# Mutating a nanobody against a Pantoea cupin

The target is a cupin domain-containing protein from Pantoea, possibly one domain of a longer chain.

Target sequence: MKPVLFTAQQQQDLSPWEPIASPLSEPCSMHRAAETEIAQYPGTSMGIWDCTPGIWRRGLMQREYCYFLSGHCFFTPDGGETLEIKAGDSIFFPQQTHGTWDVRETVRKAFFIMGDQPV

Starting nanobody (VHH): QVQLQESGGGSVQAGGSLKLSCAASGRTFSRLSIGWFRQAPGQDREFVATILSNGGTYYADSVKGRFTISRDNAKNTGYLQMNSLKPEDTAVYYCAAVSGNSSKLASDYKYWGQGTQVTVSS

Predicted complex (target, then binder):
Amino acid sequence: MKPVLFTAQQQQDLSPWEPIASPLSEPCSMHRAAETEIAQYPGTSMGIWDCTPGIWRRGLMQREYCYFLSGHCFFTPDGGETLEIKAGDSIFFPQQTHGTWDVRETVRKAFFIMGDQPV
Amino acid sequence: QVQLQESGGGSVQAGGSLKLSCAASGRTFSRLSIGWFRQAPGQDREFVATILSNGGTYYADSVKGRFTISRDNAKNTGYLQMNSLKPEDTAVYYCAAVSGNSSKLASDYKYWGQGTQVTVSS
Repeated sequence: MKPVLFTAQQQQDLSPWEPIASPLSEPCSMHRAAETEIAQYPGTSMGIWDCTPGIWRRGLMQREYCYFLSGHCFFTPDGGETLEIKAGDSIFFPQQTHGTWDVRETVRKAFFIMGDQPV
Repeated sequence: QVQLQESGGGSVQAGGSLKLSCAASGRTFSRLSIGWFRQAPGQDREFVATILSNGGTYYADSVKGRFTISRDNAKNTGYLQMNSLKPEDTAVYYCAAVSGNSSKLASDYKYWGQGTQVTVSS
């Protein structure tokens, strides 16, 4: 197995902006991503994700590490305390985390999604 | 923007097999996570399986080991292979999709098919 490089140029190949699926506010947050799979570990990927301001609900199926490059948001896990997230912060999401995002300034995060089962 | 159409439903006897297909049209299929949900009469829609855009697969406990979700990005089609079917599997099966990762929650999926009936008799 070999290292997988995700270059700065690959990170610029972002998907088109799309509306968030479960918005709670208007205007609806828009999001986009550039993502590369880690073929040796199925279900494992890394990427860059952008999201514009808005309030919305999301479930996260997989364990995920995020480093926020820019922006300002809050995440409130269901039944938990609100977390404020600023540029330079990192957060780890356990698998099957459900909660509410409140994006105040457009965010960009680098993410690493961990698959649950080895090949 | 994305339209989903299920096919492959029908009637089989217990122990039989069916393969459902979910054909997608519109935007880039490879960026979609595909989910299958089912709904029996008088019940809430229930998560069955998902195949994420990154290739990860997840199953409800009630179908694990019997059902296999897969996708063919070249054909813009997701599949649900259903083996060892039981009468309890009788339901309308819905294909669903969302850009990026998905979850076991129906509310996280943006695009939905019209459903296909699966009936398993004793």

The site spans strands and loops of the target. The binder's CDR2 lies against target Glu37, Gly43, Ser45, Met61, Gln62 and Asp116. Its CDR3 meets target Glu18, Ala21, Ser22, His98 and the stretch from Arg58 to Met61. Numbering is sequential along each chain and follows no antibody scheme. All structures and binding outcomes here are computational predictions, not measurements.

## Round 1: K104D

K104D ranks level with the starting design, which remains the current lead. Binder Lys104, in CDR3, rests against target Met61. Aspartate keeps that contact and adds a hydrogen bond to target His98, but the extra bond brings no clear benefit in this background.

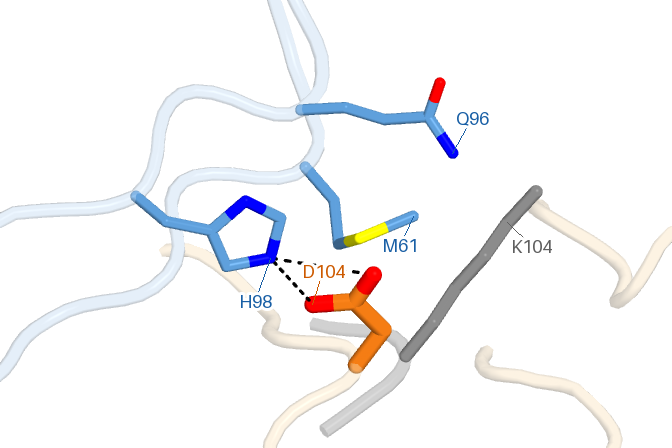
K104D beside target Met61, Gln96 and His98, with the old side chain gray, the new one orange and target residues blue. Throughout, dashed lines are the polar contacts of just the one model drawn; a bond that most other predictions lack is treated as absent in the text.

## Round 2: N101H + K104P

N101H + K104P ranks worse and is dropped. In the current lead, binder Asn101 makes a backbone hydrogen bond to target Arg58, and binder Lys104 touches target Met61. The mutant cannot be placed reliably on the target. Proline may distort CDR3, or histidine may fit poorly, but the two effects cannot be separated.

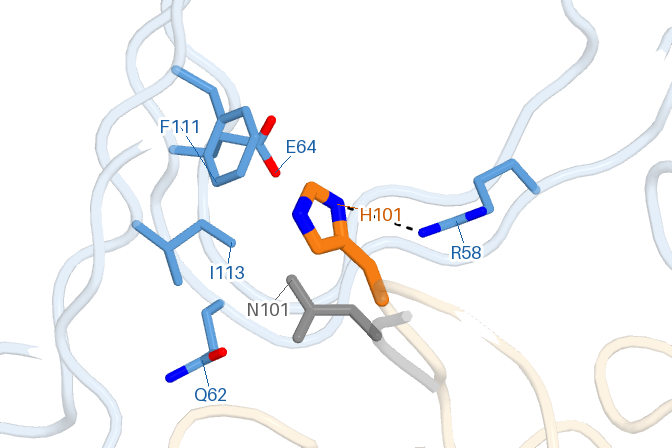
N101H with target Arg58, Gln62, Glu64, Phe111 and Ile113.

## Round 3: S103I

The predicted effect of S103I is strongly negative. Binder Ser103 lies against target Gly59, and with isoleucine no convincing complex emerges. Because glycine has no side chain, CDR3 approaches the target's main chain here, probably too closely for a bulky, branched residue.

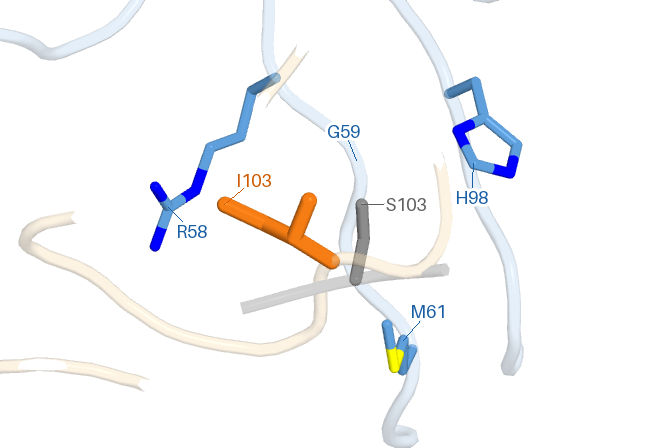
S103I among target Arg58, Gly59, Met61 and His98.

## Round 4: F29Y

F29Y ranks better and becomes the current lead. Binder Phe29, in CDR1, has no consistent contact, whereas tyrosine settles against target Pro16 and Glu18. Meanwhile, binder Asn54 gains packing with target Ser45 and loses its backbone-to-backbone bond with target Gly43. A ring with a polar tip suits a proline and glutamate surface, though the gain could also come from a shift in the overall fit.

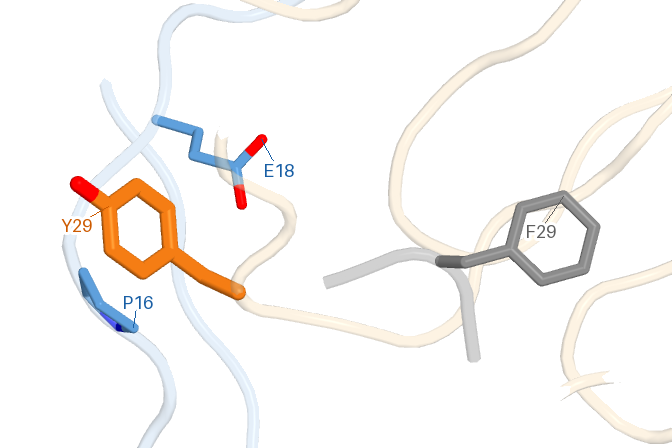
F29Y near target Pro16 and Glu18, with the old binder overlaid on the new pose.

## Round 5: N54Q + Y58P

By the score, N54Q + Y58P is far inferior. Binder Asn54 hydrogen bonds to the target's Gly43 backbone, Ser45 and Gln62, while binder Tyr58 covers target Met61 and bonds to Gln62. With both replaced, the binding mode becomes uncertain. Glutamine may overshoot the polar network, and proline removes the ring while constraining the backbone, so either could be responsible.

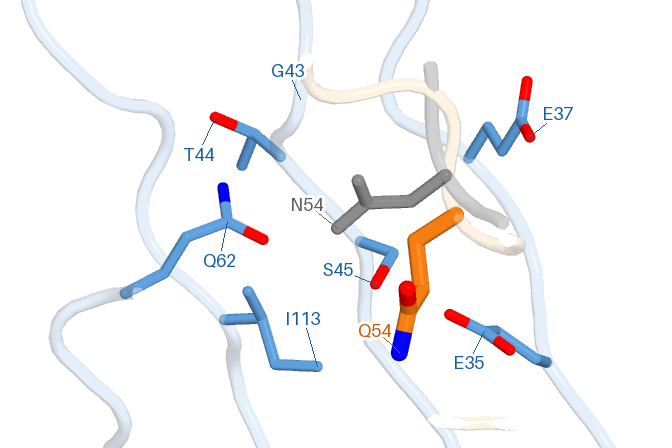
N54Q with nearby target residues, including Glu37, Gly43, Ser45 and Gln62.

## Round 6: N101F

N101F ranks worse than the current lead. Binder Asn101 hydrogen bonds to target Gln62 and, through its backbone, to target Arg58. Phenylalanine instead leans on target His31, Trp49 and Arg58. The new packing apparently does not repay the loss of a compact polar residue.

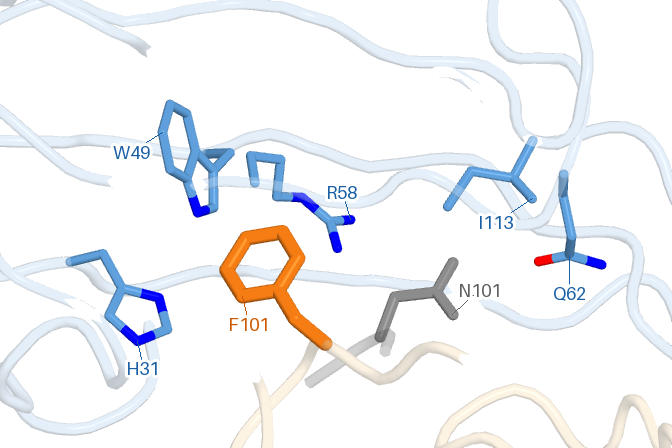
N101F with target His31, Trp49, Arg58, Gln62 and Ile113.

## Round 7: Y58I

Y58I has a negative predicted effect. Isoleucine at this CDR2 position still reaches target Met61, but loses the packing and hydrogen bond that tyrosine makes with target Gln62. Hydrophobicity alone seems insufficient for a patch that pairs a methionine with an amide.

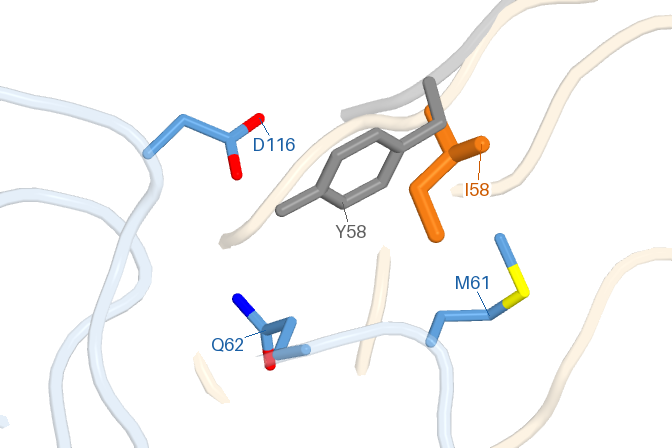
Y58I against target Met61, Gln62 and Asp116.

## Round 8: G55L

G55L leaves the ranking essentially unchanged and is not kept. Binder Gly55 only grazes target Glu37 and Gly43. Leucine makes fuller contact with Glu37, and binder Asn54 regains its backbone-to-backbone bond with target Gly43. There is evidently room here, although a nonpolar side chain may gain little beside a carboxylate.

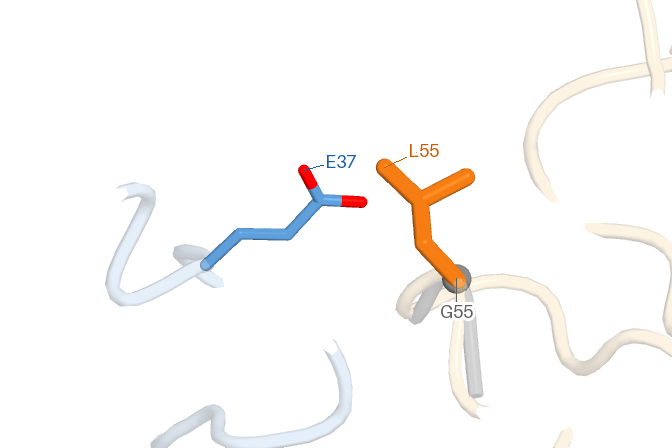
G55L next to target Glu37.

## Round 9: S53M

With S53M, the design ranks worse. Serine and methionine at this CDR2 position both merely brush target Glu35 and Glu37, and binder Tyr58 picks up contact with target Asp116. These contacts do not explain the decline.

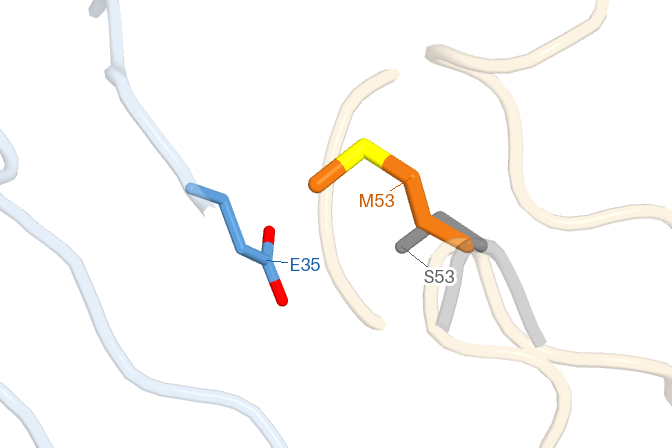
S53M next to target Glu35.

## Round 10: Y29I

The predicted effect of Y29I is neutral, so binder Tyr29 stays. Isoleucine gives up the contacts with target Pro16 and Glu18, while binder Tyr58 gains one with target Asp116. The tyrosine's packing thus looks dispensable, which cautions against crediting it for the gain in round 4.

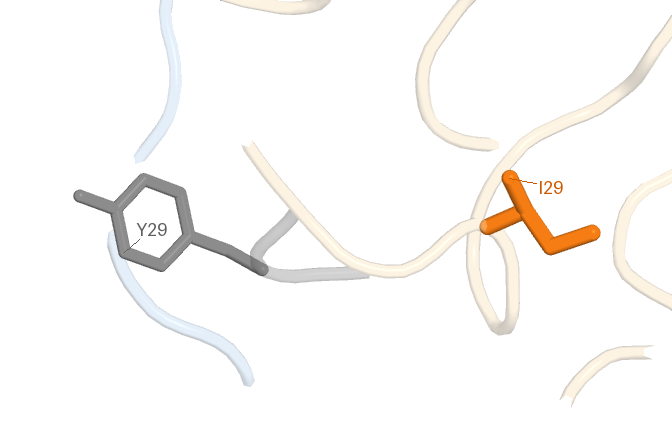
Y29I with the old binder overlaid on the new pose and no target residue near enough to draw.

## Round 11: Y29K + D108E

Y29K + D108E ranks about the same, and neither mutation is carried forward. Binder Lys29 finds no lasting partner. In CDR3, Glu108 preserves the aspartate's hydrogen bond to the target's Gly59 backbone and adds packing with target Arg58, while binder Leu105 loses contact with target His98. Both mutations may be tolerated, or their effects may cancel.

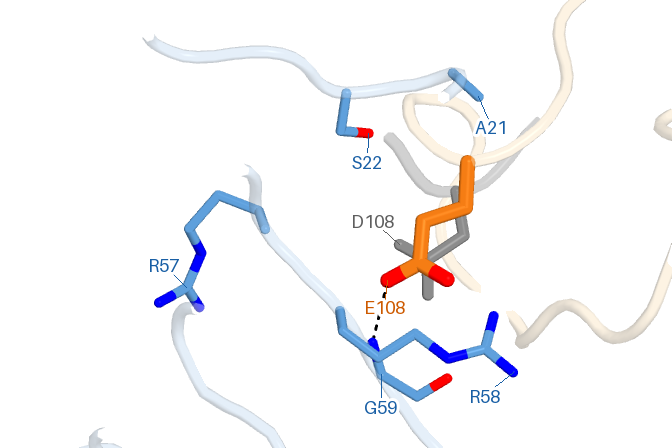
D108E with target Ala21, Ser22, Arg57, Arg58 and Gly59.

## Round 12: K104D

K104D, now made alongside F29Y, is superior by the score and joins the current lead. As before, aspartate keeps the contact with target Met61 and bonds to target His98. This time, binder Asp108 also forms a salt bridge with target Arg58, and binder Leu105 reaches target Gly59. Binder Asn54 trades packing with target Ser45 for the backbone-to-backbone bond with target Gly43. These wider adjustments may explain why a previously neutral mutation helps here.

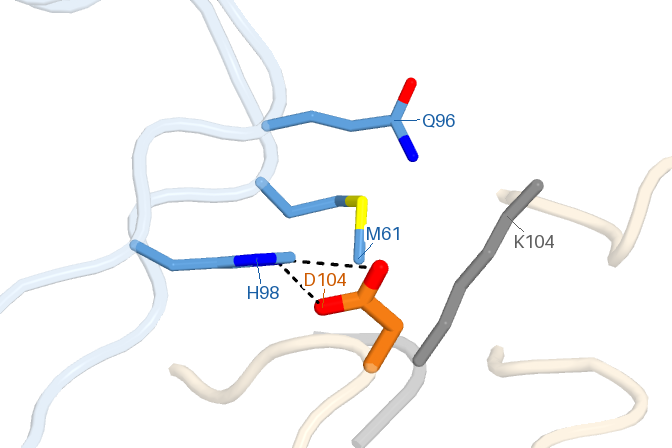
K104D with target Met61, Gln96 and His98.

## Round 13: S99R + S107T

S99R + S107T makes no appreciable difference to the ranking, and the current lead stands. Binder Ser99 hardly reaches target Glu18, whereas arginine lies against it and forms a salt bridge. Binder Thr107 retains the backbone hydrogen bond to target Ser22 and adds packing there, while binder Asn54 slips off target Glu37. Attractive new contacts do not guarantee a net gain.

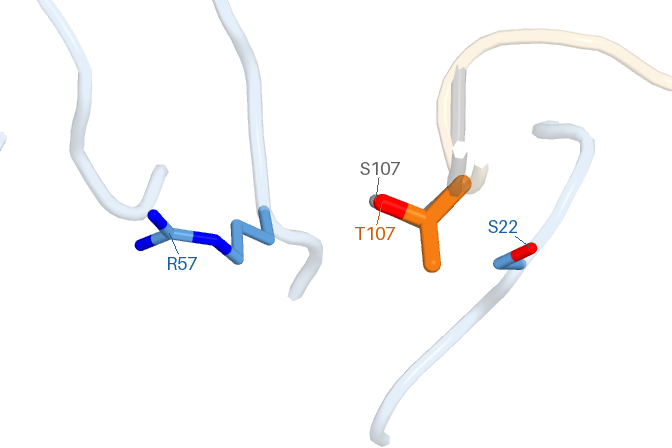
S107T beside target Ser22 and Arg57.

## Round 14: L105A

L105A is inferior by the score. Binder Leu105 spreads across target Arg58, Gly59 and His98, but alanine only skims His98. The salt bridge from binder Asp108 to target Arg58 also disappears, and new contacts from binder Tyr29 and Ser99 to target Glu18 do not compensate. Leucine's bulk probably helps seat this part of CDR3.

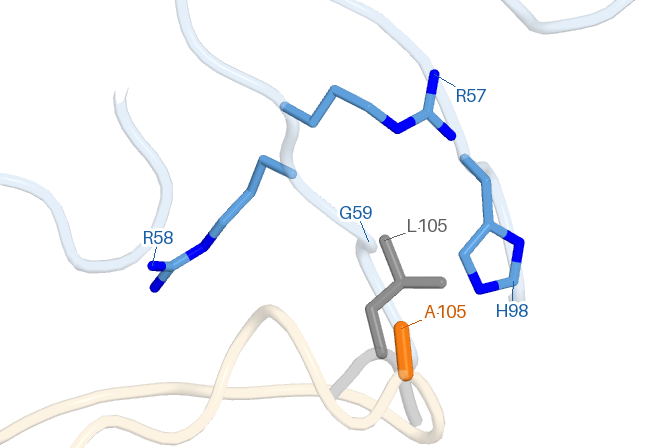
L105A with target Arg57, Arg58, Gly59 and His98.

## Round 15: D104S

D104S ranks far worse. Binder Asp104 touches target Met61 and bonds to target His98, while the serine variant yields no dependable placement. The lost bond is unlikely to be the whole reason, since lysine is tolerated without it. Serine may be too small to supply the packing that both larger residues provide.

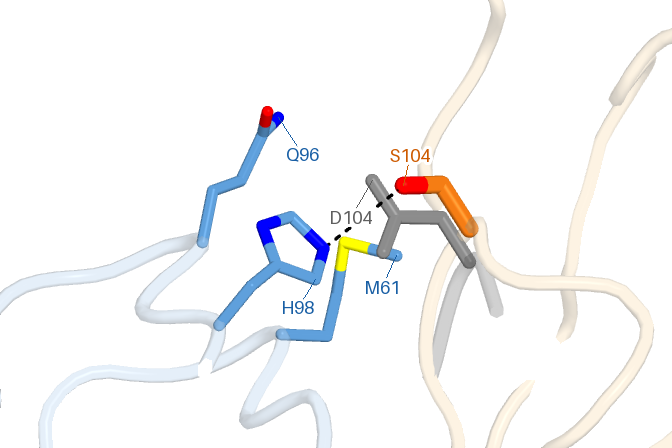
D104S with target Met61, Gln96 and His98.

## Round 16: N101E

For N101E, the predicted effect is sharply negative. Binder Asn101 now makes only glancing contact with target Arg58, Gln62 and Ile113, yet glutamate leaves the complex poorly defined. Repulsion from nearby target Glu64 may contribute. Since the histidine and phenylalanine variants also lose ground, a preference for a compact residue is the broader inference.

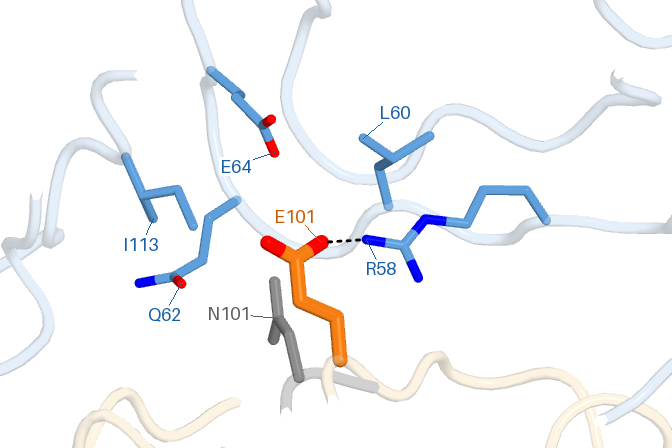
N101E among target Arg58, Leu60, Gln62, Glu64 and Ile113.

## Round 17: S99R + S103G

S99R + S103G ranks better, and both mutations are kept. Binder Arg99 again forms a salt bridge with target Glu18. Where binder Ser103 presses against target Gly59 and Met61, glycine touches only lightly. Binder Ser102 gains a backbone hydrogen bond to target Arg58, and binder Asp104 and Lys110 gain packing with target His98 and Ala21, respectively. Binder Asn54 loses contact with target Glu37.

Glycine may let CDR3 settle more closely, consistent with the poor result for isoleucine. Neither mutation is tested alone, however, so the credit belongs to the pair.

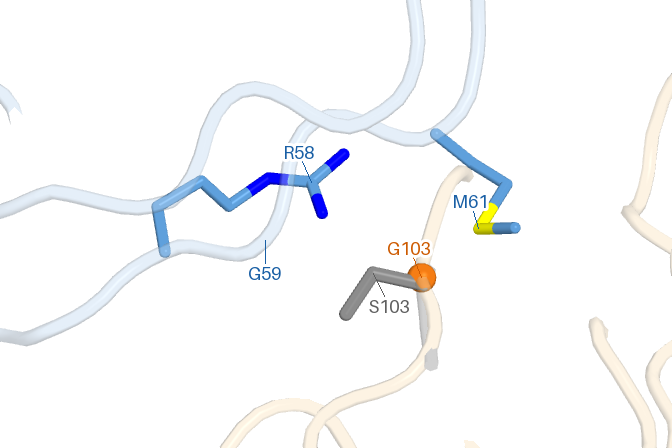
S103G with target Arg58, Gly59 and Met61.

## The resulting design

The best design is F29Y + S99R + S103G + K104D. It ranks far better than the start, and its interface is predicted with confidence.

Final sequence: QVQLQESGGGSVQAGGSLKLSCAASGRTYSRLSIGWFRQAPGQDREFVATILSNGGTYYADSVKGRFTISRDNAKNTGYLQMNSLKPEDTAVYYCAAVRGNSGDLASDYKYWGQGTQVTVSS

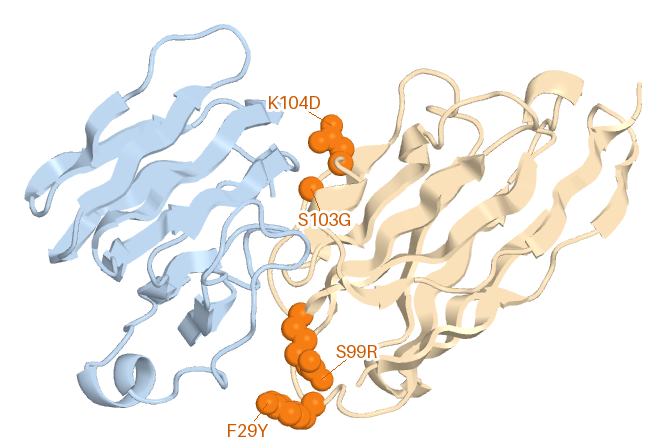
The whole final complex, with the target pale blue, the binder pale orange and side chains that differ from the start as orange spheres.

## What this target wants from a binder

The predictions favor an interface carried by CDR2 and CDR3. In CDR2, they favor the short amide of Asn54, which bonds to target Gly43, Ser45 and Gln62, and the ring and hydroxyl of Tyr58 against target Met61, Gln62 and Asp116. Binder Leu52 adds packing nearby, though it is never varied.

In CDR3, they favor Asp104, which in the final model bonds to target Gln96 and His98, and the nonpolar bulk of Leu105 over target Arg58, Gly59 and His98. An acid at binder position 108 suits target Arg58 and the Gly59 backbone, and binder Arg99, facing target Glu18, is favored together with binder Gly103. In CDR1, tyrosine outranks phenylalanine at position 29, but isoleucine does about as well as tyrosine.

The predictions disfavor larger residues at binder positions 53, 101 and 103, smaller ones at 104 and 105, and loss of Tyr58. Both proline variants also fare poorly, although each carries a second mutation.